# A helical minibinder on the surface of a peroxiredoxin

The surface covered by this binder had three parts: a patch of aromatic rings with an acidic rim, a loop rich in glycines and charged residues, and a stretch of exposed strands. It belonged to a peroxiredoxin from Actinomycetes.

The target sequence was: MIVTGKSQWNGSFFDGTGTLETVTSDTVPSTPYTFASRFEGAPGAIPEELLAAGHAGCYNHALANIARQQGVSVDSITTTAELTMGGDERGYSVDGIHLVVTATLPGIGVEQFDAIAEGARSGCAISKALRVPVTLDARLTA

The starting binder, 64 residues forming two helices, was: QSVEEKEEEIVEEAARSLRGAARYVARQEDLSPKERARMARMFARIIVGKAKLEIRIVRRRAQQ

Modelled complex:
């Protein structure tokens, strides 16, 4: 299976304009971004934000799959992926992702939930693709 | 290790990162003075933003 995203860039690093889009699903149409939207808070897309949203979605679905394998029902899972950029003598980079999770799983105990939540952190497809730390704060909600 | 000690380590790492980023910016020989300043501000926003997030995480965990 192939999943395709696309970007085009015109012009210089500081003054150019670009687009990004999801091709396979067409759910994110061609969306503009610039140096200013990426780094300065201006309107427009942020490439790293798409990675963060994708990671949060990957996490939720991995958690639901592990719950299924253990016979545990899921009412809801909400994940915020806090992606950290860093900078040093080598330039700028993505330095890590911190996942903040709240979930409702009827009847589950805290020890079982913590194990499922950790299994999703380490085992979701996007976590396995990343070379940077992925950290987790997860809690059950009523 | 206390919350204050963890926060000091975060600030010290941010300071090292800012010095490294300054060296990176200096190596960009093609930049105009305005472009160089803009890139320096980009790094400052990146590095300070990371430090702020790390401090929030340290404080959040201390309240659990």
């Amino acid at each position: 299976m192939i999943v395709t995203g696309k970007s085009q860039w015109n012009g210089s690093f500081f003054d150019g304009t670009g687009t990004l889009e999801t091709v396979t699903s067409d759910t994110v149409p061609s969306t503009p971004y610039t140096f200013a939207s990426r780094f300065e808070g201006a309107p427009g897309a942020i490439p790293e934000e798409l990675l963060a949203a994708g990671h949060a979605g990957c996490y939720n679905h991995a958690l639901a799959n592990i719950a299924r394998q253990q016979g545990v029902s899921v009412d809801s899972i909400t994940t915020t992926a806090e992606l950290t950029m860093g900078g040093d003598e080598r330039g700028y980079s993505v330095d890590g992702i911190h996942l903040v999770v709240t979930a409702t799983l009827p009847g589950i105990g805290v020890e079982q939930f913590d194990a499922i939540a950790e299994g999703a952190r380490s085992g979701c497809a996007i976590s396995k693709a990343l070379r940077v730390p992925v950290t987790l704060d997860a809690r059950l909600t009523a | 290790q206390s919350v204050e000690e963890k926060e000091e380590e975060i600030v010290e790492e941010a300071a090292r990162s800012l010095r490294g980023a300054a060296r990176y910016v200096a190596r960009q020989e093609d930049l105009s003075p305005k472009e160089r300043a803009r890139m320096a501000r980009m790094f400052a926003r990146i590095i300070v933003g990371k430090a702020k997030l790390e401090i929030r995480i340290v404080r959040r965990r201390a309240q659990q």

Every structure and outcome here was predicted by a model, and none was tested experimentally.

The binder's first helix lay beside the target's loop, while its second ran from the aromatic patch across the strands. Each trial made one or more mutations in the current lead, the best binder up to that point, and was compared with it.

## The aromatic patch and its rim

Trial 1 changed Gly20 to Ser, Arg38 to Glu and Leu53 to Ile, and was predicted to impair binding severely. In the starting design, binder Arg38 formed salt bridges with target Asp15 and Glu40, hydrogen-bonded to the backbone of target Phe14, and lay against target Phe14 and Phe35. A glutamate would probably be repelled by that acidic rim. However, the variant could not be placed reliably on the target, and the other mutations may have contributed. The starting design remained the lead.

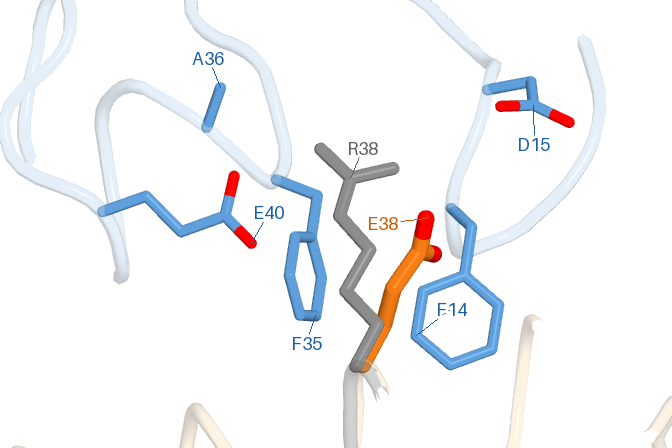
Arg38 to Glu is shown with the variant laid onto the earlier pose, the old side chain in gray, the new one in orange, and target Phe14, Asp15, Phe35 and Glu40 in blue. In every panel, a dashed line is a polar contact in that particular model; the description keeps to bonds found in a majority of the models.

In trial 2, Leu31 to Lys, Met42 to Pro and Phe43 to Leu were together predicted to impair binding greatly. Binder position 31 lost its hold on target Phe14. Binder Met42 had nestled among target Phe35, Phe39 and Tyr92, whereas proline reached only Phe39. Leucine at 43 kept target Tyr92 but gave up Gly87 and Gly91. Thinner hydrophobic packing was a likely cause, perhaps compounded by proline's tendency to disrupt a helix.

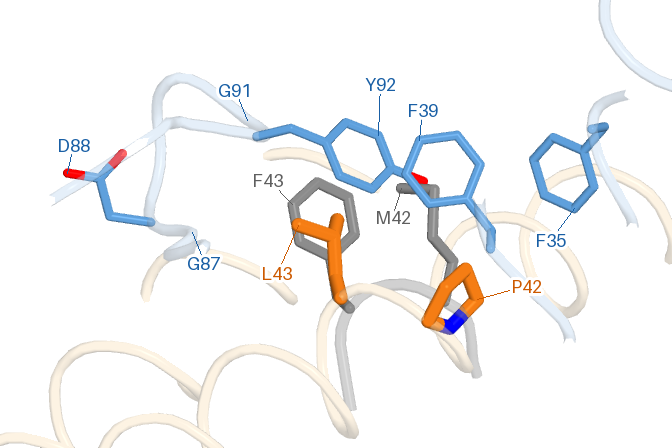
Phe43 to Leu and Met42 to Pro appear with target Phe35, Phe39, Gly87, Gly91 and Tyr92.

## The loop beside the first helix

Trial 3 combined Arg23 to Glu, Arg27 to Gln and Ile57 to Thr, a set predicted to impair binding. The hydrogen bond from binder Arg27 to the backbone of target Glu89 disappeared, while position 23 only grazed that glutamate before and after. Over on the strands, threonine did not maintain the isoleucine's contact with target His98. The second helix also lost packing against target Glu82, Tyr92 and Asp95, suggesting a looser fit along its length.

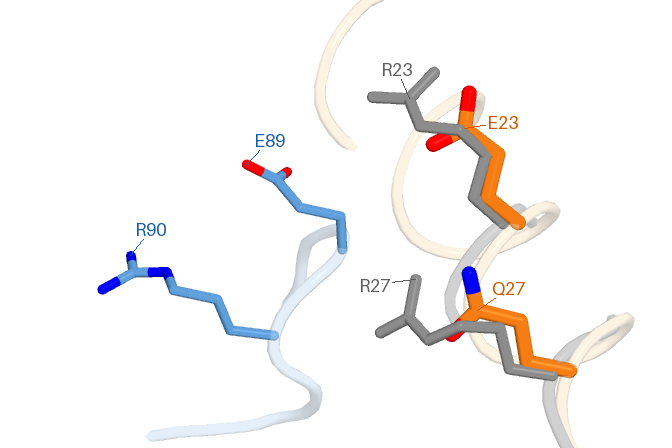
Arg27 to Gln and Arg23 to Glu are drawn beside target Glu89 and Arg90.

Trial 4 changed Ser17 to Gln, Gly20 to Arg, Tyr24 to Asn and Glu35 to Trp. These mutations were predicted to impair binding sharply. Binder Tyr24 had covered target Glu89, Arg90 and Gly91, the small residues at 17 and 20 had skimmed the same loop, and binder Glu35 had rested on target Phe14. Losing the tyrosine ring or crowding the loop could have mattered, but no dependable pose emerged to show which.

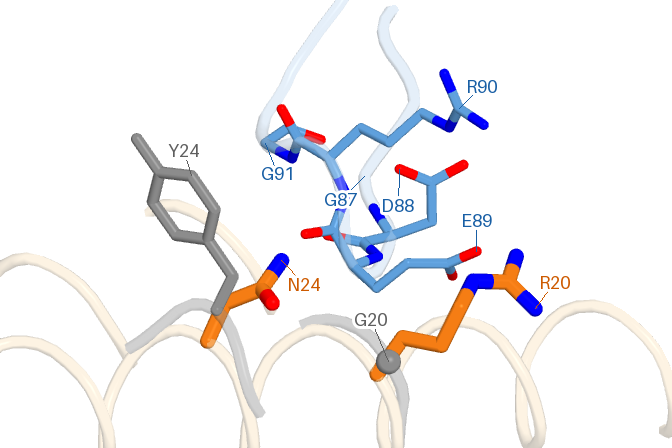
Tyr24 to Asn and Gly20 to Arg, with the variant laid onto the earlier pose, are shown by the target loop from Gly87 to Gly91.

Trial 5 made Arg27 to Gln alone and was predicted to leave binding about the same. The hydrogen bond to target Glu89 was again lost, while binder Arg61 gained contact with target Asp137. That bond therefore seemed dispensable, and the setback in trial 3 more likely involved position 23, position 57 or the combination. The mutation was not kept.

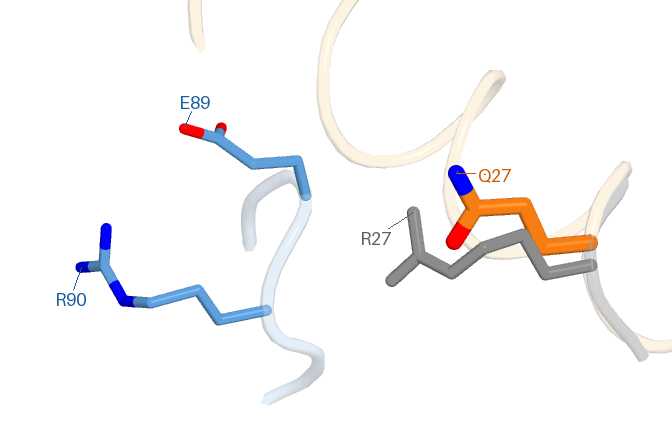
Arg27 to Gln is shown next to target Glu89 and Arg90.

Ser17 to Arg, Gly20 to Arg and Arg61 to Ile made up trial 6, which was predicted to impair binding heavily. The original residues had only brushed the target, 17 and 20 at the loop and 61 near target His98 and Leu136, so lost contacts explained little. The variant had no reliable placement. One possibility was that long arginines could not fit where the first helix passed the loop.

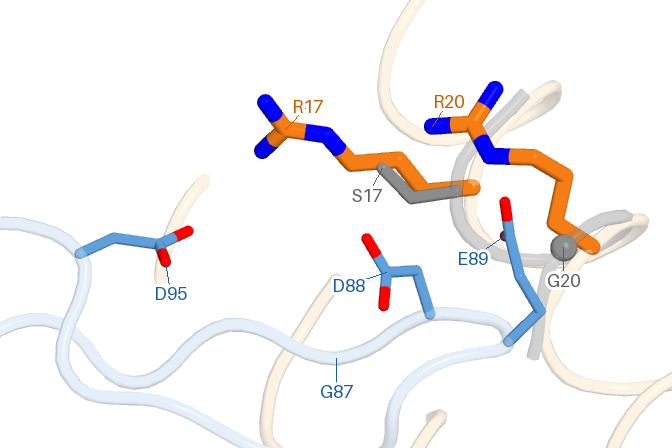
Gly20 to Arg and Ser17 to Arg appear with target Gly87, Asp88, Glu89 and Asp95.

For trial 7, Ser17 to Asn, predicted binding was essentially unchanged. Asparagine, like serine, made only glancing contact with target Gly87 and Asp88. The position apparently accepted another small polar residue without gaining from it, and the starting design stayed the current lead.

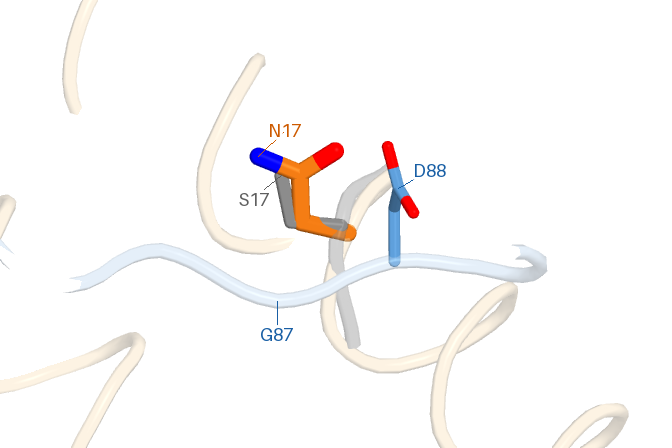
Ser17 to Asn is drawn near target Gly87 and Asp88.

## Along the second helix to the strands

Trial 8 changed Tyr24 to Phe, Ile46 to Leu and Arg60 to Tyr, and was predicted to improve binding. Phenylalanine covered the same loop residues as tyrosine, suggesting that the hydroxyl was unnecessary. Leucine held on to target Phe39 and Met85 but let go of Gly86 and Tyr92. At binder position 60, salt bridges with target Glu82 and Asp137 and a hydrogen bond to target His98 gave way to packing against Asp137. Nearby, binder Leu53 reached target Thr84, and binder Arg61 settled against target Asp137.

A better seat on the strands may have outweighed the lost polar bonds, though no single mutation could be credited. All three were carried forward in the new lead.

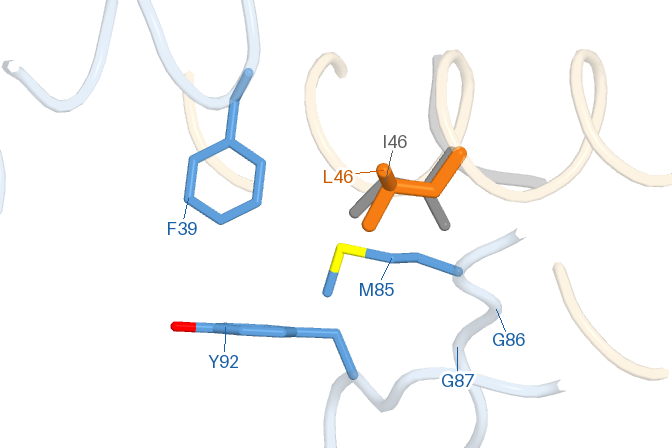
Ile46 to Leu is shown among target Phe39, Met85, Gly86 and Tyr92.

In trial 9, Glu35 to Met, Arg38 to Lys and Leu53 to Glu were predicted to impair binding by a wide margin. Methionine preserved the contact with target Phe14. Lysine still touched target Phe14 and Phe35, but lost arginine's backbone hydrogen bond and its salt bridge with target Glu40. Positive charge alone apparently could not reproduce the bonding of arginine's broad, flat tip. Meanwhile, binder Glu53 faced the like charge of target Glu82, and binder Tyr60 and Arg61 lost their packing on target Asp137. Either end of the helix could have been responsible.

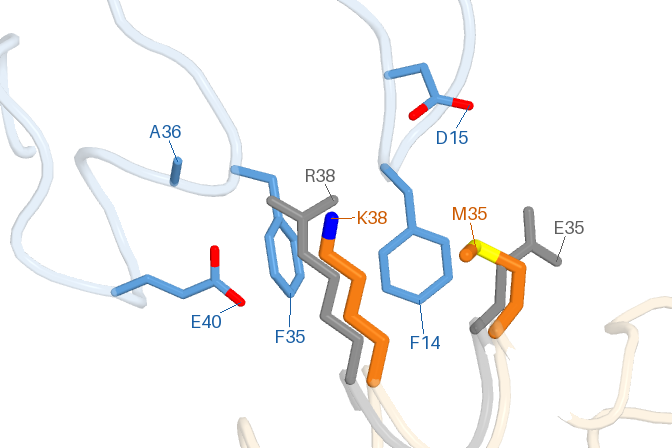
Arg38 to Lys and Glu35 to Met appear with target Phe14, Asp15, Phe35 and Glu40.

Trial 10 brought together Gly20 to Asn, Arg38 to Lys, Ile47 to Val and Arg61 to Phe. It was predicted to impair binding severely. In the current lead, binder Ile47 lay on target Gly87, and binder Arg61 bonded to the backbone of target Leu136 and paired with target Asp137. Replacing both arginines may have loosened both ends of the helix, although no trustworthy pose was available to check this. Notably, every variant that replaced binder Gly20 had lacked such a pose, always in company with other mutations.

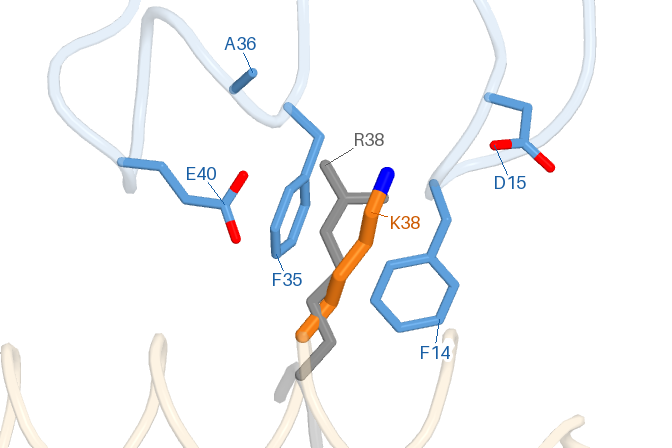
Arg38 to Lys is drawn with target Phe14, Asp15, Phe35 and Glu40.

Trial 11, Ile47 to Leu, made no appreciable difference to predicted binding. The side chain shifted from target Gly87 to Gly86. Glycines leave the backbone exposed, and either hydrophobic isomer seemed able to cover this stretch. The lead kept isoleucine.

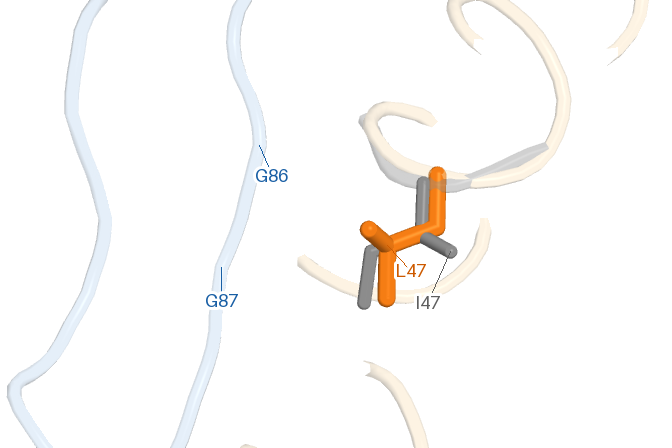
Ile47 to Leu is shown beside target Gly86 and Gly87.

Trial 12 changed only Leu53 to His and was predicted to improve binding. Histidine retained the packing against target Glu82 and Thr84 and added a hydrogen bond to Glu82, while binder Leu46 picked up target Gly86. The likely lesson was that a carboxylate is better matched by a hydrogen-bond donor than by a plain hydrocarbon or, as in trial 9, another acid. This variant became the current lead.

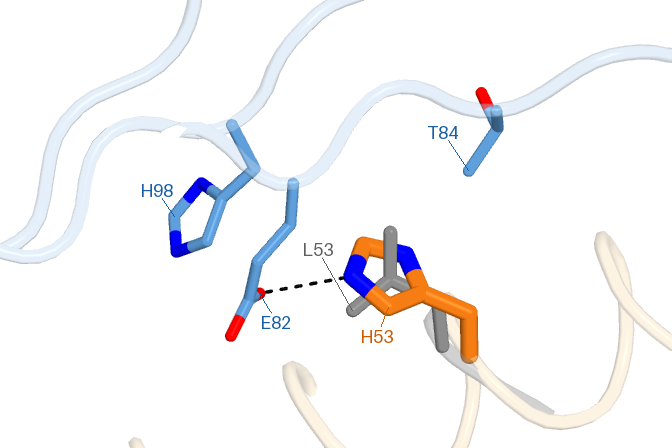
Leu53 to His appears with target Glu82, Thr84 and His98.

## Around the target's phenylalanines

Trial 13 introduced Ser17 to Asp, Leu18 to Met, Met39 to Phe and Val48 to Thr, which together were predicted to improve binding. The binder's new Phe39 kept methionine's contacts with target Phe13 and Phe14 and extended to target Tyr92. Binder positions 18 and 48 had no lasting target contact before or after, and binder Asp17 sat near the like charge of target Asp88. Some packing was lost, between binder Arg38 and target Phe14 and between binder His53 and target Thr84.

A ring joining the aromatic cluster was the most visible explanation, but it was not tested alone. All four mutations passed into the lead.

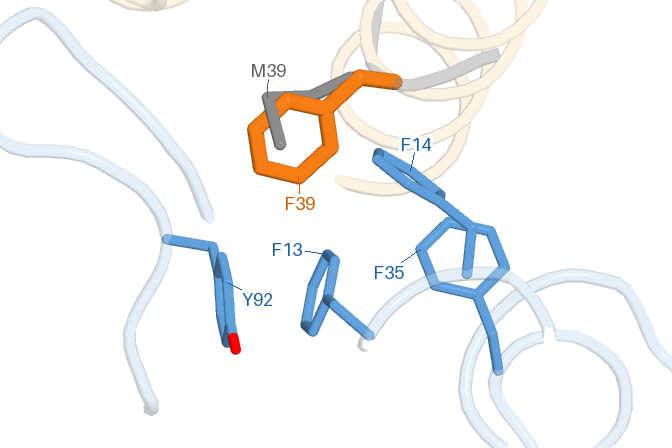
Met39 to Phe is shown among target Phe13, Phe14, Phe35 and Tyr92.

When trial 14 took binder Phe39 to Tyr, predicted binding stayed about level. Tyrosine lay against target Phe13 and Phe14 but no longer against Tyr92. Either ring seemed to serve, which cautioned against attributing the previous gain to the Tyr92 contact itself. Phenylalanine was retained.

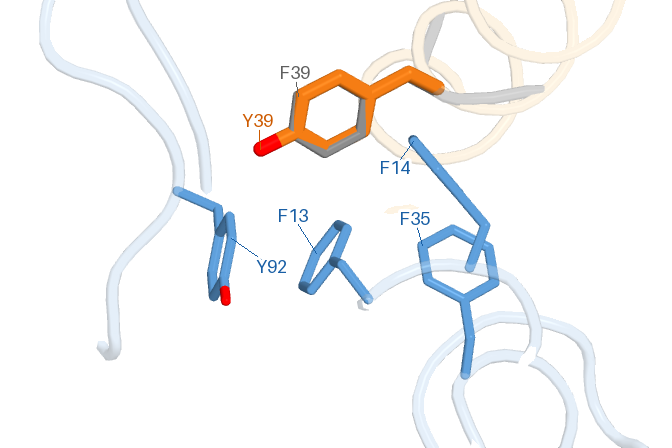
Binder Phe39 to Tyr is drawn with target Phe13, Phe14, Phe35 and Tyr92.

Trial 15 changed Glu35 to Lys and was predicted to have little effect on binding. Lysine still rested on target Phe14, and it replaced a like-charge encounter with target Asp15 by a salt bridge. However, binder Arg38 lost its own bridge to Asp15 and its hydrogen bond to the Phe14 backbone. The two positive residues may have competed for one partner, cancelling the benefit. The lead did not change.

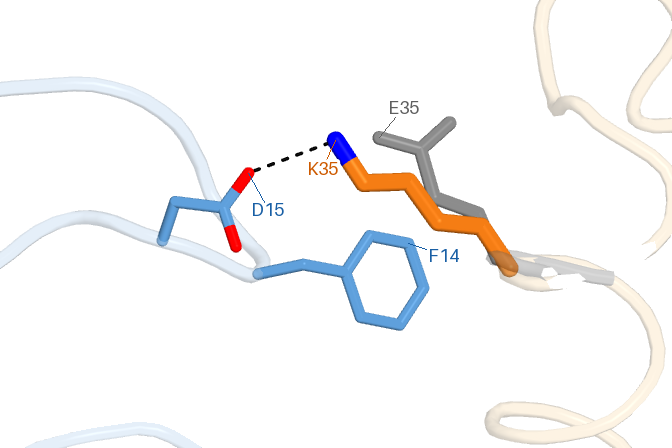
Glu35 to Lys appears next to target Phe14 and Asp15.

In trial 16, Arg23 to Trp, Leu46 to Trp and Ile57 to Lys were predicted to impair binding greatly. Binder Trp23 gained packing against target Glu89, and binder Lys57 still met target His98. Binder Trp46 kept target Phe39 and Met85 but lost Gly86. Farther away, salt bridges broke between binder Arg38 and target Asp15 and between binder Arg61 and target Asp137. A bulky ring in the middle of the helix might have unsettled both ends, though its effect was not isolated.

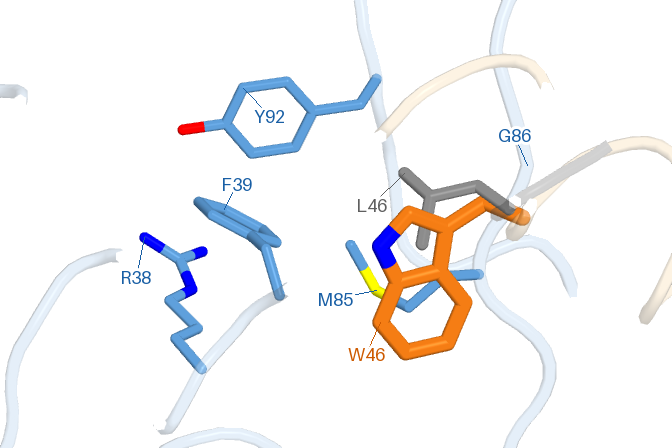
Leu46 to Trp is shown with the target's Arg38, Phe39, Met85, Gly86 and Tyr92.

## The whole interface

The best design overall came from trial 13 and included the mutations of trials 8 and 12. It was predicted to bind far better than the starting design, with a confidently modelled interface.

Its sequence was: QSVEEKEEEIVEEAARDMRGAARFVARQEDLSPKERARFARMFARLITGKAKHEIRIVRYRAQQ

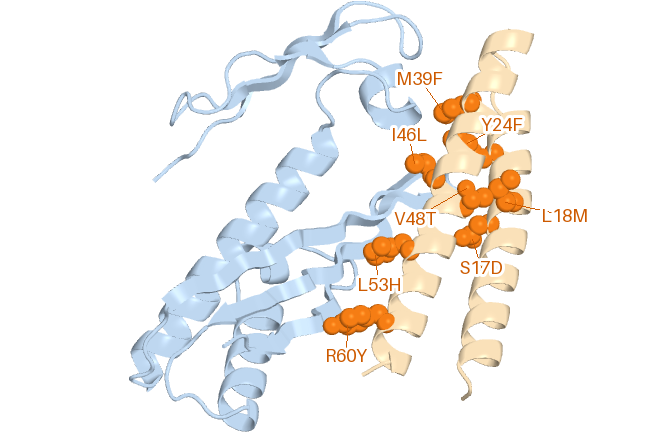
The final complex is shown with the target in pale blue, the binder in pale orange, and side chains that differ from the start as orange spheres.

The predictions favored a second helix that was hydrophobic where it crossed the target's aromatic patch and adjoining glycines. In the binder, that meant an aromatic ring at 39, Met42 and Phe43 beside it, and medium-sized aliphatic residues at 46 and 47. On the first helix, a ring at 24 covered the target's loop, with glycine at 20 and a small polar residue at 17.

Around this core, the predictions favored partners for the target's acids: binder Arg38 for target Asp15 and Glu40, binder Lys50 (never varied) for target Asp95, and binder Arg61 for target Asp137. Binder His53, facing target Glu82, was the only gain traced to a single mutation. Binder Ile57 and Tyr60 supplied packing on the strands, while positions 27 and 35 each tolerated a substitution.

The changes to avoid were less certain, because they came in combinations. The predictions disfavored designs that enlarged binder Gly20, replaced Arg38 even with lysine, put proline at 42 or tryptophan at 46, or set an acid at 53 opposite the target's Glu82.